# Editing a nanobody against a pigeon pea gag domain protein

Target sequence: MTLEKFDGTTDPEEHLDAFVTQISLYTDDEAIMCKVFPTSLRGPALNWFTRLPPGSVDSFTTLSSRFVIQFATSRPHQLTSIALINIRQEKKESLRTFMERFGKMTLSIRNLDPAVAMHHLTTALRGF

Starting nanobody sequence: EVQLVESGGGLVQAGGSLRLSCVASGINMKDSFIAWYRQPPGNERDWVATILPTLIIYADSVKGRFTVSRDNAKNTLYLQMNSLEPEDTATYYCWDFDKFIWGQGTLVTVSS

The predicted pose of the binder on its target:
């Protein structure tokens, strides 16, 4: 299998789709898919997988859902406010550019409390 | 109680060979899905090979040089490592997919 390892910094849904496409050449067995899936992971993503409670991964559907939820910061659609925890102003990012990214993410979150958004904004700014 | 114990690590020169063992207790190696991982000094753990019921899959970086085999009578998984390179220097671990446990690891050092 020639799949780029996922470390938690890219789109988890794109990674999952690529994995399923490649593994479908070899098996339809969900138990096998679960056992092969960690071979596509590295760094924080591998650490996450190996620290799951034993028996908590009873199907590939369950595994894939948990994977997407865990790493959903890249392409959030209809996110909860918890998605704001992972957004940070980058080293070379201007305040204007960061505020545009933050604002777009908050618009994607249904029922976002303005006080919660403000709290996350203040923690996300570099230099704070 | 379930345990995995790796052994066979040591110092070897580039181009050399080494065989690692992973001895299982508390589980039946014949029915287990086991993987080899390695952790280079100062780096994250990296996948090496996985043994499945009907096939063995290898990382591209070790394919053709490393071979996994199983001795069910000794409840042991082996990793035969040939044509070793300095980049193969790491602590090698086995991982059991059903019990979600690691062994303690065995250190392999490949000198140039």
């Amino acid at each position: 299998m020639t799949l780029e390892k996922f470390d938690g910094t890219t789109d988890p849904e794109e990674h999952l789709d690529a994995f399923v496409t490649q593994i479908s050449l070899y098996t339809d067995d969900e138990a096998i898919m679960c056992k092969v899936f960690p071979t596509s992971l590295r760094g924080p993503a591998l650490n996450w997988f190996t620290r799951l409670p034993p028996g908590s991964v009873d199907s590939f559907t369950t595994l894939s859902s948990r994977f997407v939820i865990q790493f959903a910061t890249s392409r959030p659609h209809q996110l909860t406010s918890i998605a704001l925890i992972n957004i940070r102003q980058e080293k070379k990012e201007s305040l204007r550019t960061f505020m545009e990214r933050f604002g777009k993410m908050t618009l994607s979150i249904r029922n976002l409390d303005p006080a919660v958004a403000m709290h996350h904004l203040t923690t996300a700014l570099r230099g704070f | 109680e379930v345990q995995l114990v790796e052994s066979g690590g040591g110092l070897v020169q580039a181009g050399g060979s080494l065989r690692l063992s992973c001895v299982a207790s508390g589980i039946n190696m014949k029915d287990s899905f086991i993987a080899w991982y390695r952790q280079p000094p100062g780096n994250e753990r990296d996948w090496v090979a996985t043994i499945l019921p009907t096939l063995i899959i290898y990382a591209d970086s070790v394919k053709g040089r490393f071979t996994v085999s199983r001795d069910n009578a000794k409840n042991t998984l082996y990793l035969q490592m040939n044509s070793l390179e300095p980049e193969d220097t790491a602590t090698y671990y086995c991982w059991d997919f059903d019990k979600f446990i690691w062994g303690q690891g065995t250190l392999v050092t490949v000198s140039s």

The target is a retrotransposon gag domain-containing protein from *Cajanus cajan*, possibly a single domain of it. The binder is a 112-residue nanobody (VHH), numbered sequentially along its chain rather than by an antibody scheme.

The site is largely helical, running across target I32, K35, V36, P38 and T39 to L46, F49 and T50. At the start, binder F33, L52 and F97 surround target K35, which forms a salt bridge with binder D98. Binder W95, F100 and W102 gather around target T50, while framework residues Y37 and W47 meet target L46 and T39.

Every structure and binding outcome here is predicted, not measured. Each variant is compared with the parent, the best design up to that point.

## L55F and I57L

Both edits fall in CDR2, where L55 has no consistent partner and I57 rests against target V36. Predicted affinity is higher, and the variant becomes the parent.

F55 reaches target Y26 and I32, L57 adds target Y26 to its V36 contact, and binder P53 meets target I32. The gain probably comes from covering more of this hydrophobic patch, though it cannot be assigned to either edit alone.

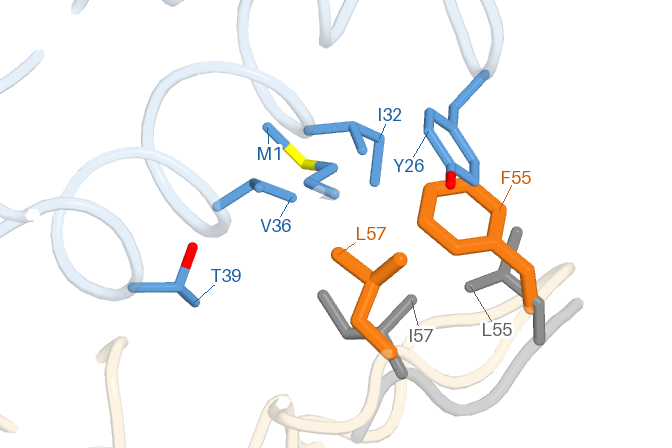
I57L and L55F near target Y26, I32 and V36, with old side chains gray, new ones orange and target residues blue, as in all close-ups. Throughout, dashed lines are the polar contacts of just the one model drawn; a bond that most other predictions lack is treated as absent in the text.

## L52A, F97V and K99S

In CDR2, binder L52 touches target I32. In CDR3, F97 lies against target C34, K35, P38 and F49, and K99 grazes target P54. Computed binding goes up, so all three edits are kept.

A52 and S99 have no lasting contacts, and V97 retains only target K35. Some neighboring contacts also lapse, but binder F55 gains target V36, binder L57 gains target M1, and binder Y58 forms a backbone-to-backbone hydrogen bond with M1. Smaller side chains may let the nanobody settle differently, with no single edit isolated as the cause.

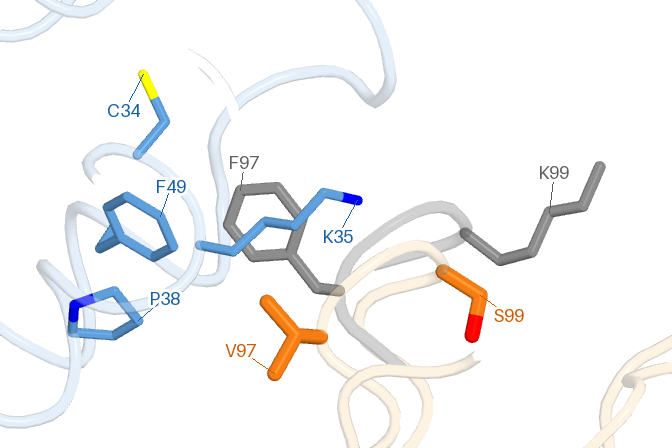
F97V and K99S, with target C34, K35, P38 and F49.

## W95L

W95 in CDR3 spreads its indole over target P38, F49 and T50. Replacing it with leucine is predicted to be harmless but brings no gain, and the parent stands.

L95 only brushes target T50, while binder F100 regains target P54. The contacts do not explain why losing so much surface costs so little.

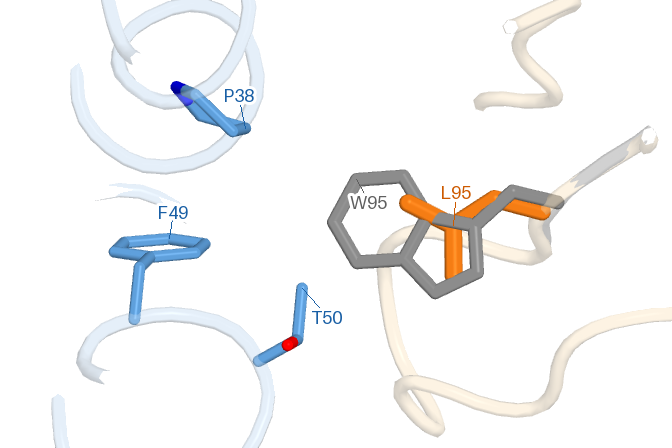
W95L beside target P38, F49 and T50.

## F33L

F33 in CDR1 sits against target I32 and K35. With leucine here, predicted affinity is about the same, and the edit is not kept.

L33 holds only target K35. Binder F55 gains target Y26 and binder D98 lies closer against K35, while binder L57 loses target M1 and V36. These shifts may roughly cancel.

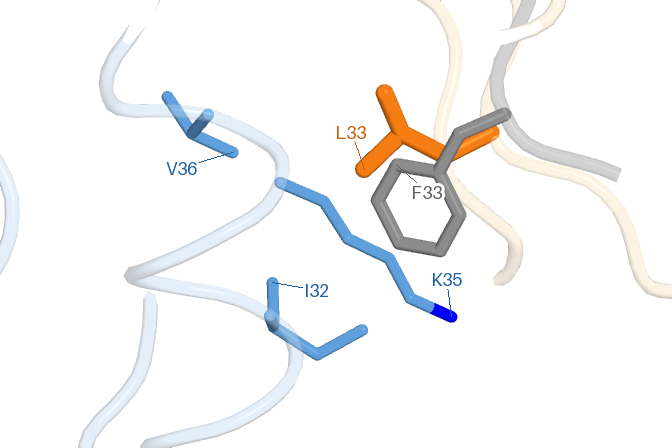
F33L near target I32, K35 and V36.

## F33I

Isoleucine now replaces the same ring beside target I32 and K35. Computed binding is essentially level, so F33 remains.

I33 preserves both contacts. Binder F55 picks up target Y26 and T27, and binder L57 leaves target V36. Position 33 apparently needs no aromatic ring.

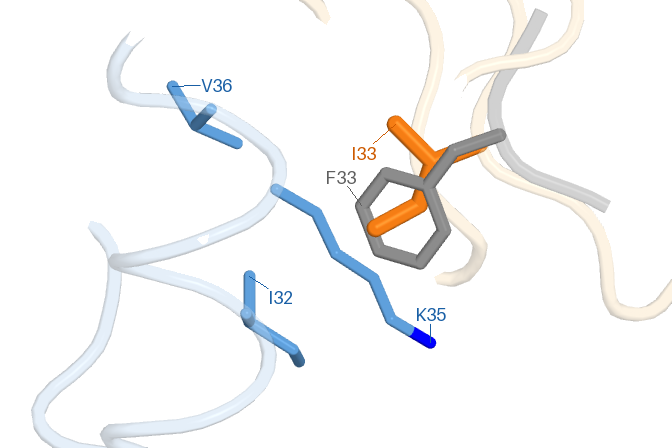
F33I with target I32, K35 and V36.

## L57G, D98E and F100V

Binder L57 touches target M1, Y26 and V36, D98 makes the salt bridge to target K35, and F100 covers target F49, T50 and L52. The combination is predicted to weaken binding severely and is discarded.

The modelled complex is too uncertain for new contacts to be read. Stripping hydrophobic bulk from both loops while lengthening the salt-bridging side chain could plausibly unseat the nanobody, but each edit's share is unknown.

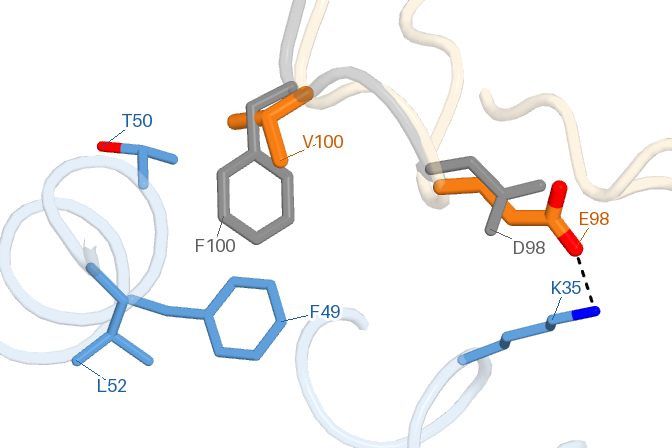
F100V and D98E, with target K35, F49, T50 and L52.

## F33Y, F55Y and L57F

In the parent, F33 contacts target I32 and K35, F55 contacts target I32 and V36, and L57 contacts target M1, Y26 and V36. Predicted affinity is lower for the variant, which is set aside.

Y33 and F57 keep their predecessors' partners. Y55 leaves target I32 and V36 to lie against target Y26 and hydrogen-bond to its backbone. Lost hydrophobic cover or crowding by three larger side chains might be responsible.

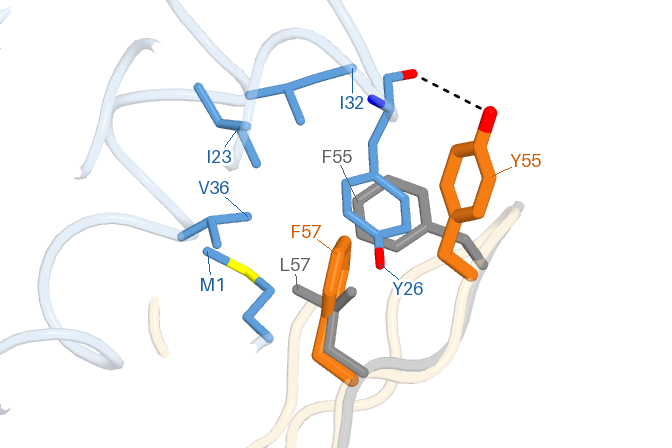
L57F and F55Y among target M1, I23, Y26, I32 and V36.

## F33V

This edit shrinks F33, still against target I32 and K35, to valine. It is predicted to strengthen binding, and it enters the parent.

V33 touches only target K35. Binder F55 extends to target I23 and Y26, binder L57 loses target V36, and binder E44 trades its contact with target G43 for a salt bridge to target R42. Since leucine and isoleucine were neutral, valine's smaller size is the likely advantage, perhaps allowing a better fit nearby.

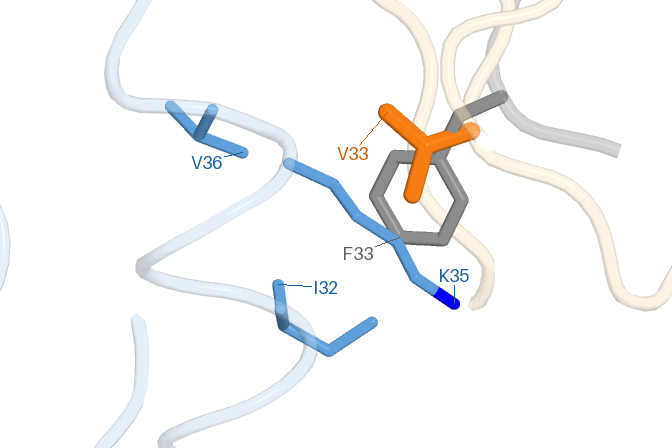
F33V alongside target I32, K35 and V36.

## L57R

Binder L57, now resting on target Y26, becomes arginine. Computed binding goes down sharply, and leucine stays.

R57 lies along target I23 and Y26 and hydrogen-bonds to target T39, and binder D60 hydrogen-bonds to target T2. However, the backbone bond between binder Y58 and target M1 disappears. The new bonds probably cannot repay that loss and the cost of placing a charge on a hydrophobic patch.

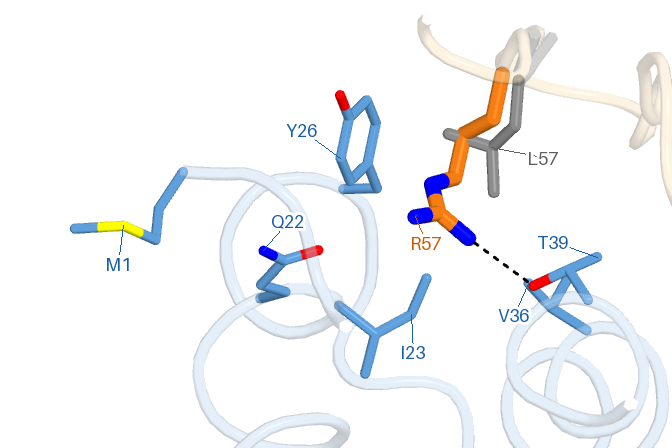
L57R with target M1, I23, Y26, V36 and T39.

## T50S and A52N

In CDR2, binder T50 makes glancing contact with target T39, as A52 does with target I32. The pair is predicted to diminish binding and is not adopted.

S50 stays marginal, and N52 only skims target I32 and V36. Binder E44 gains a hydrogen bond to the backbone of target G43, but binder F55 loses target V36. An amide may suit these nonpolar neighbors poorly, although the serine could also contribute.

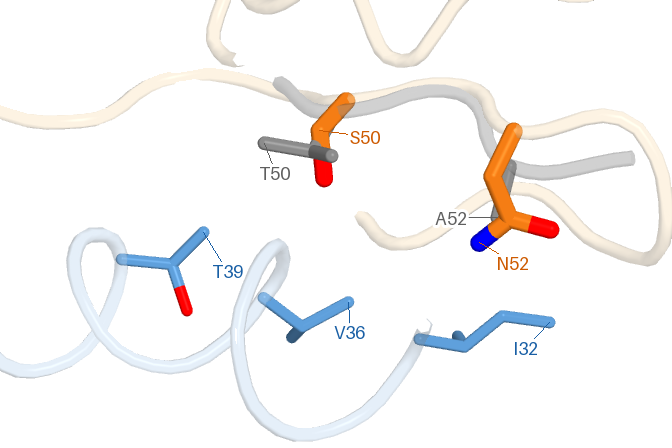
A52N and T50S near target I32, V36 and T39.

## L57T

Threonine, smaller and polar but uncharged, replaces L57 against target Y26. Predicted affinity is much lower, and the parent is unchanged.

T57 touches target M1 and Y26, yet across the interface binder W95 loses target F49 and binder F100 loses target L52. Taken with the arginine result, this suggests that a hydrophobic side chain at 57 helps seat the whole nanobody.

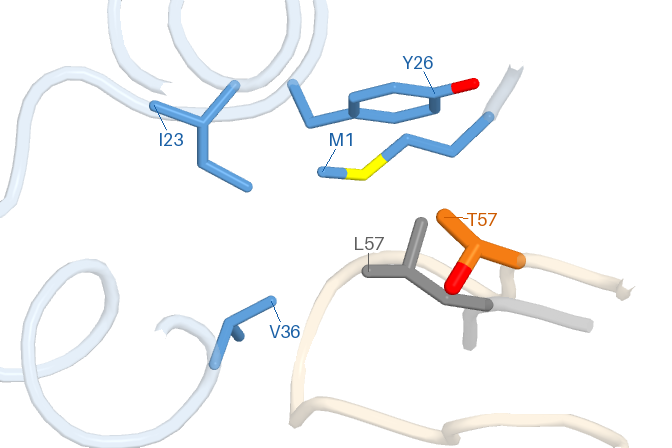
L57T beside target M1, I23, Y26 and V36.

## M29I

M29 in CDR1 has no regular contact with the target. Isoleucine is predicted to leave binding much as it is, so methionine is retained.

I29 also stays clear of the target, as fits a conservative edit away from the interface.

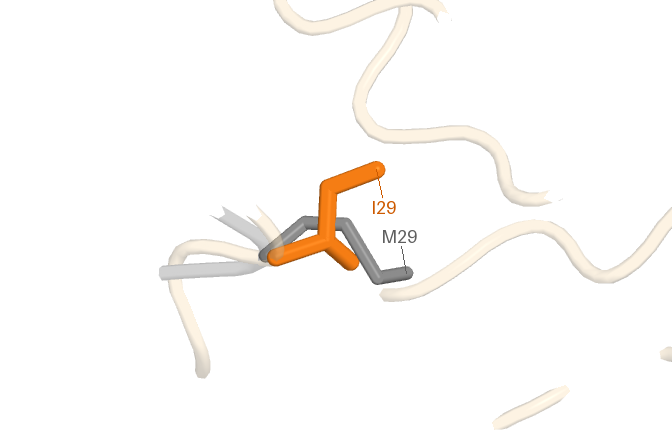
M29I, with no target residue close enough to draw.

## S32N

Binder S32, also in CDR1, likewise lacks a consistent target partner. Asparagine is predicted to boost binding and is carried forward.

N32 makes no sustained contact either, so the contacts offer no explanation. An effect on the shape of CDR1 is possible but speculative.

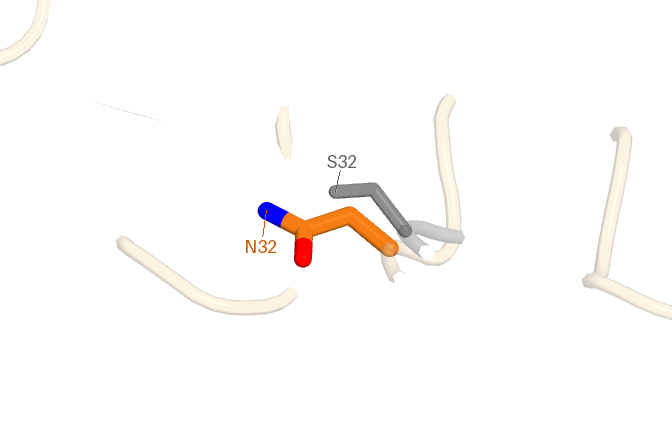
S32N, with no target residue near enough to be shown.

## T50S, Y58F and F100Y

Binder T50 grazes target T39, Y58 bonds through its backbone to target M1, and F100 nestles among target F49, T50, L52 and V57. Together the edits are predicted to be harmful, and none is kept.

S50 and F58 behave as before, the backbone bond needing no hydroxyl. Y100 retains only target F49 and L52, and binder W102 loses target T50, although binder V33 and V97 gain target V36 and F49 respectively. The added hydroxyl may fit this mostly nonpolar surface badly, but T50S appears in both this and an earlier unfavorable variant and cannot be cleared.

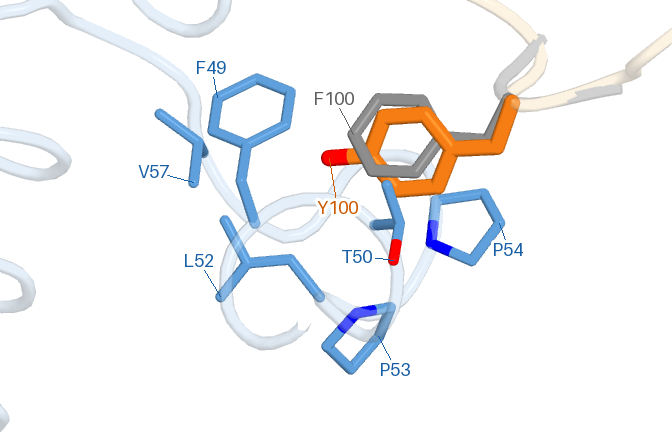
F100Y with target F49, T50, L52 and V57.

## V33Q

Glutamine replaces binder V33, which leans on target K35. Computed binding goes down steeply, so valine remains.

Q33 keeps that contact and adds a hydrogen bond to the K35 backbone, but binder F55 loses target I23 and T27, and binder F100 loses target V57. Because the larger nonpolar residues did no comparable harm, polarity is a likelier cause than size alone.

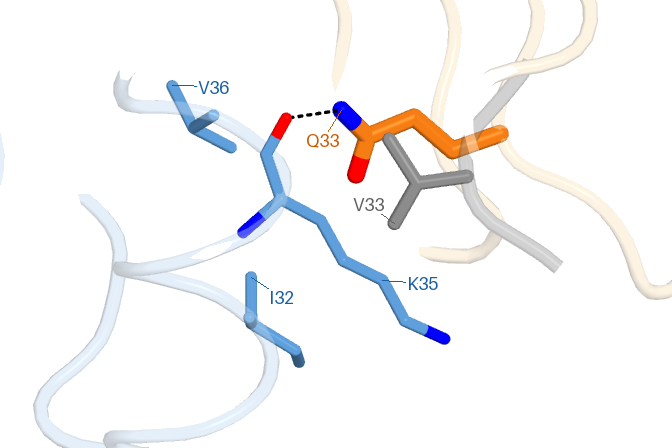
V33Q near target I32, K35 and V36.

## S99L and F100K

In CDR3, S99 is free of the target, while F100 contacts target F49, T50, L52 and V57. Predicted affinity is lower, and both edits are dropped.

L99 just reaches target P54. K100 keeps target F49, T50 and L52 but not V57, and binder W102 loses target T50, while binder V97 gains target F49. A flexible, charged chain is probably a poor substitute for the ring, though S99L is not tested separately.

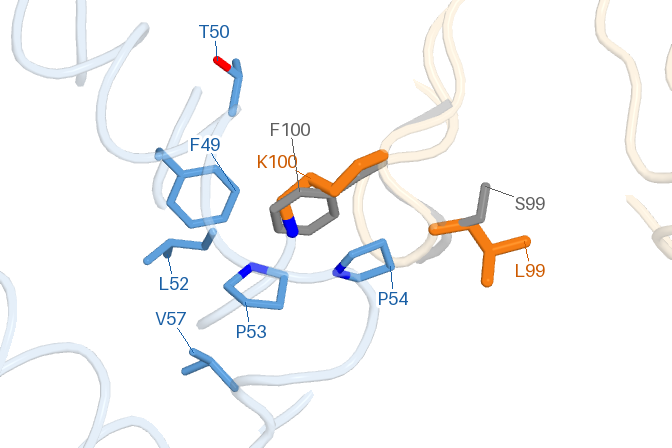
F100K and S99L, with target F49, T50, L52, P54 and V57.

## The resulting design

The best design is the S32N variant, with the sequence: EVQLVESGGGLVQAGGSLRLSCVASGINMKDNVIAWYRQPPGNERDWVATIAPTFILYADSVKGRFTVSRDNAKNTLYLQMNSLEPEDTATYYCWDVDSFIWGQGTLVTVSS

It carries S32N, F33V, L52A, L55F, I57L, F97V and K99S. Its predicted affinity is far higher than that of the starting nanobody, and its interface is modelled with confidence.

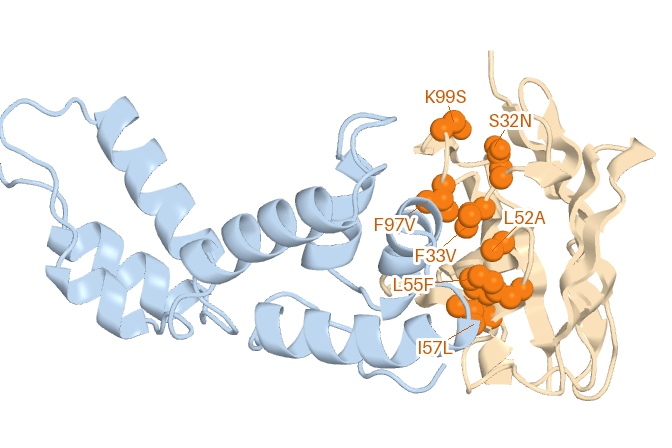
The whole final complex, with the target pale blue, the binder pale orange and side chains that differ from the start as orange spheres.

## What this target wants from a binder

The predictions favor hydrophobic cover on both sides of target K35. On one side, binder F55 spans target I23, Y26, T27, I32 and V36, with L57 against target Y26 and the Y58 backbone bonded to target M1. On the other, binder F100 covers target F49, T50, L52 and V57, flanked by W95 and W102. Leucine is tolerated at 95, whereas every variant replacing F100 fares worse, always in company with other edits.

Around target K35, the favored arrangement is a small nonpolar valine at binder position 33, with V97 and the salt-bridging D98 alongside. Small residues at binder positions 52 and 99 are favored as part of a group with V97, and N32 is favored for reasons the contacts do not reveal.

The clearest things to avoid are polar or charged side chains at binder positions 33 and 57. Glutamine at 33 and arginine at 57 each form a new hydrogen bond, yet each is predicted to weaken binding greatly.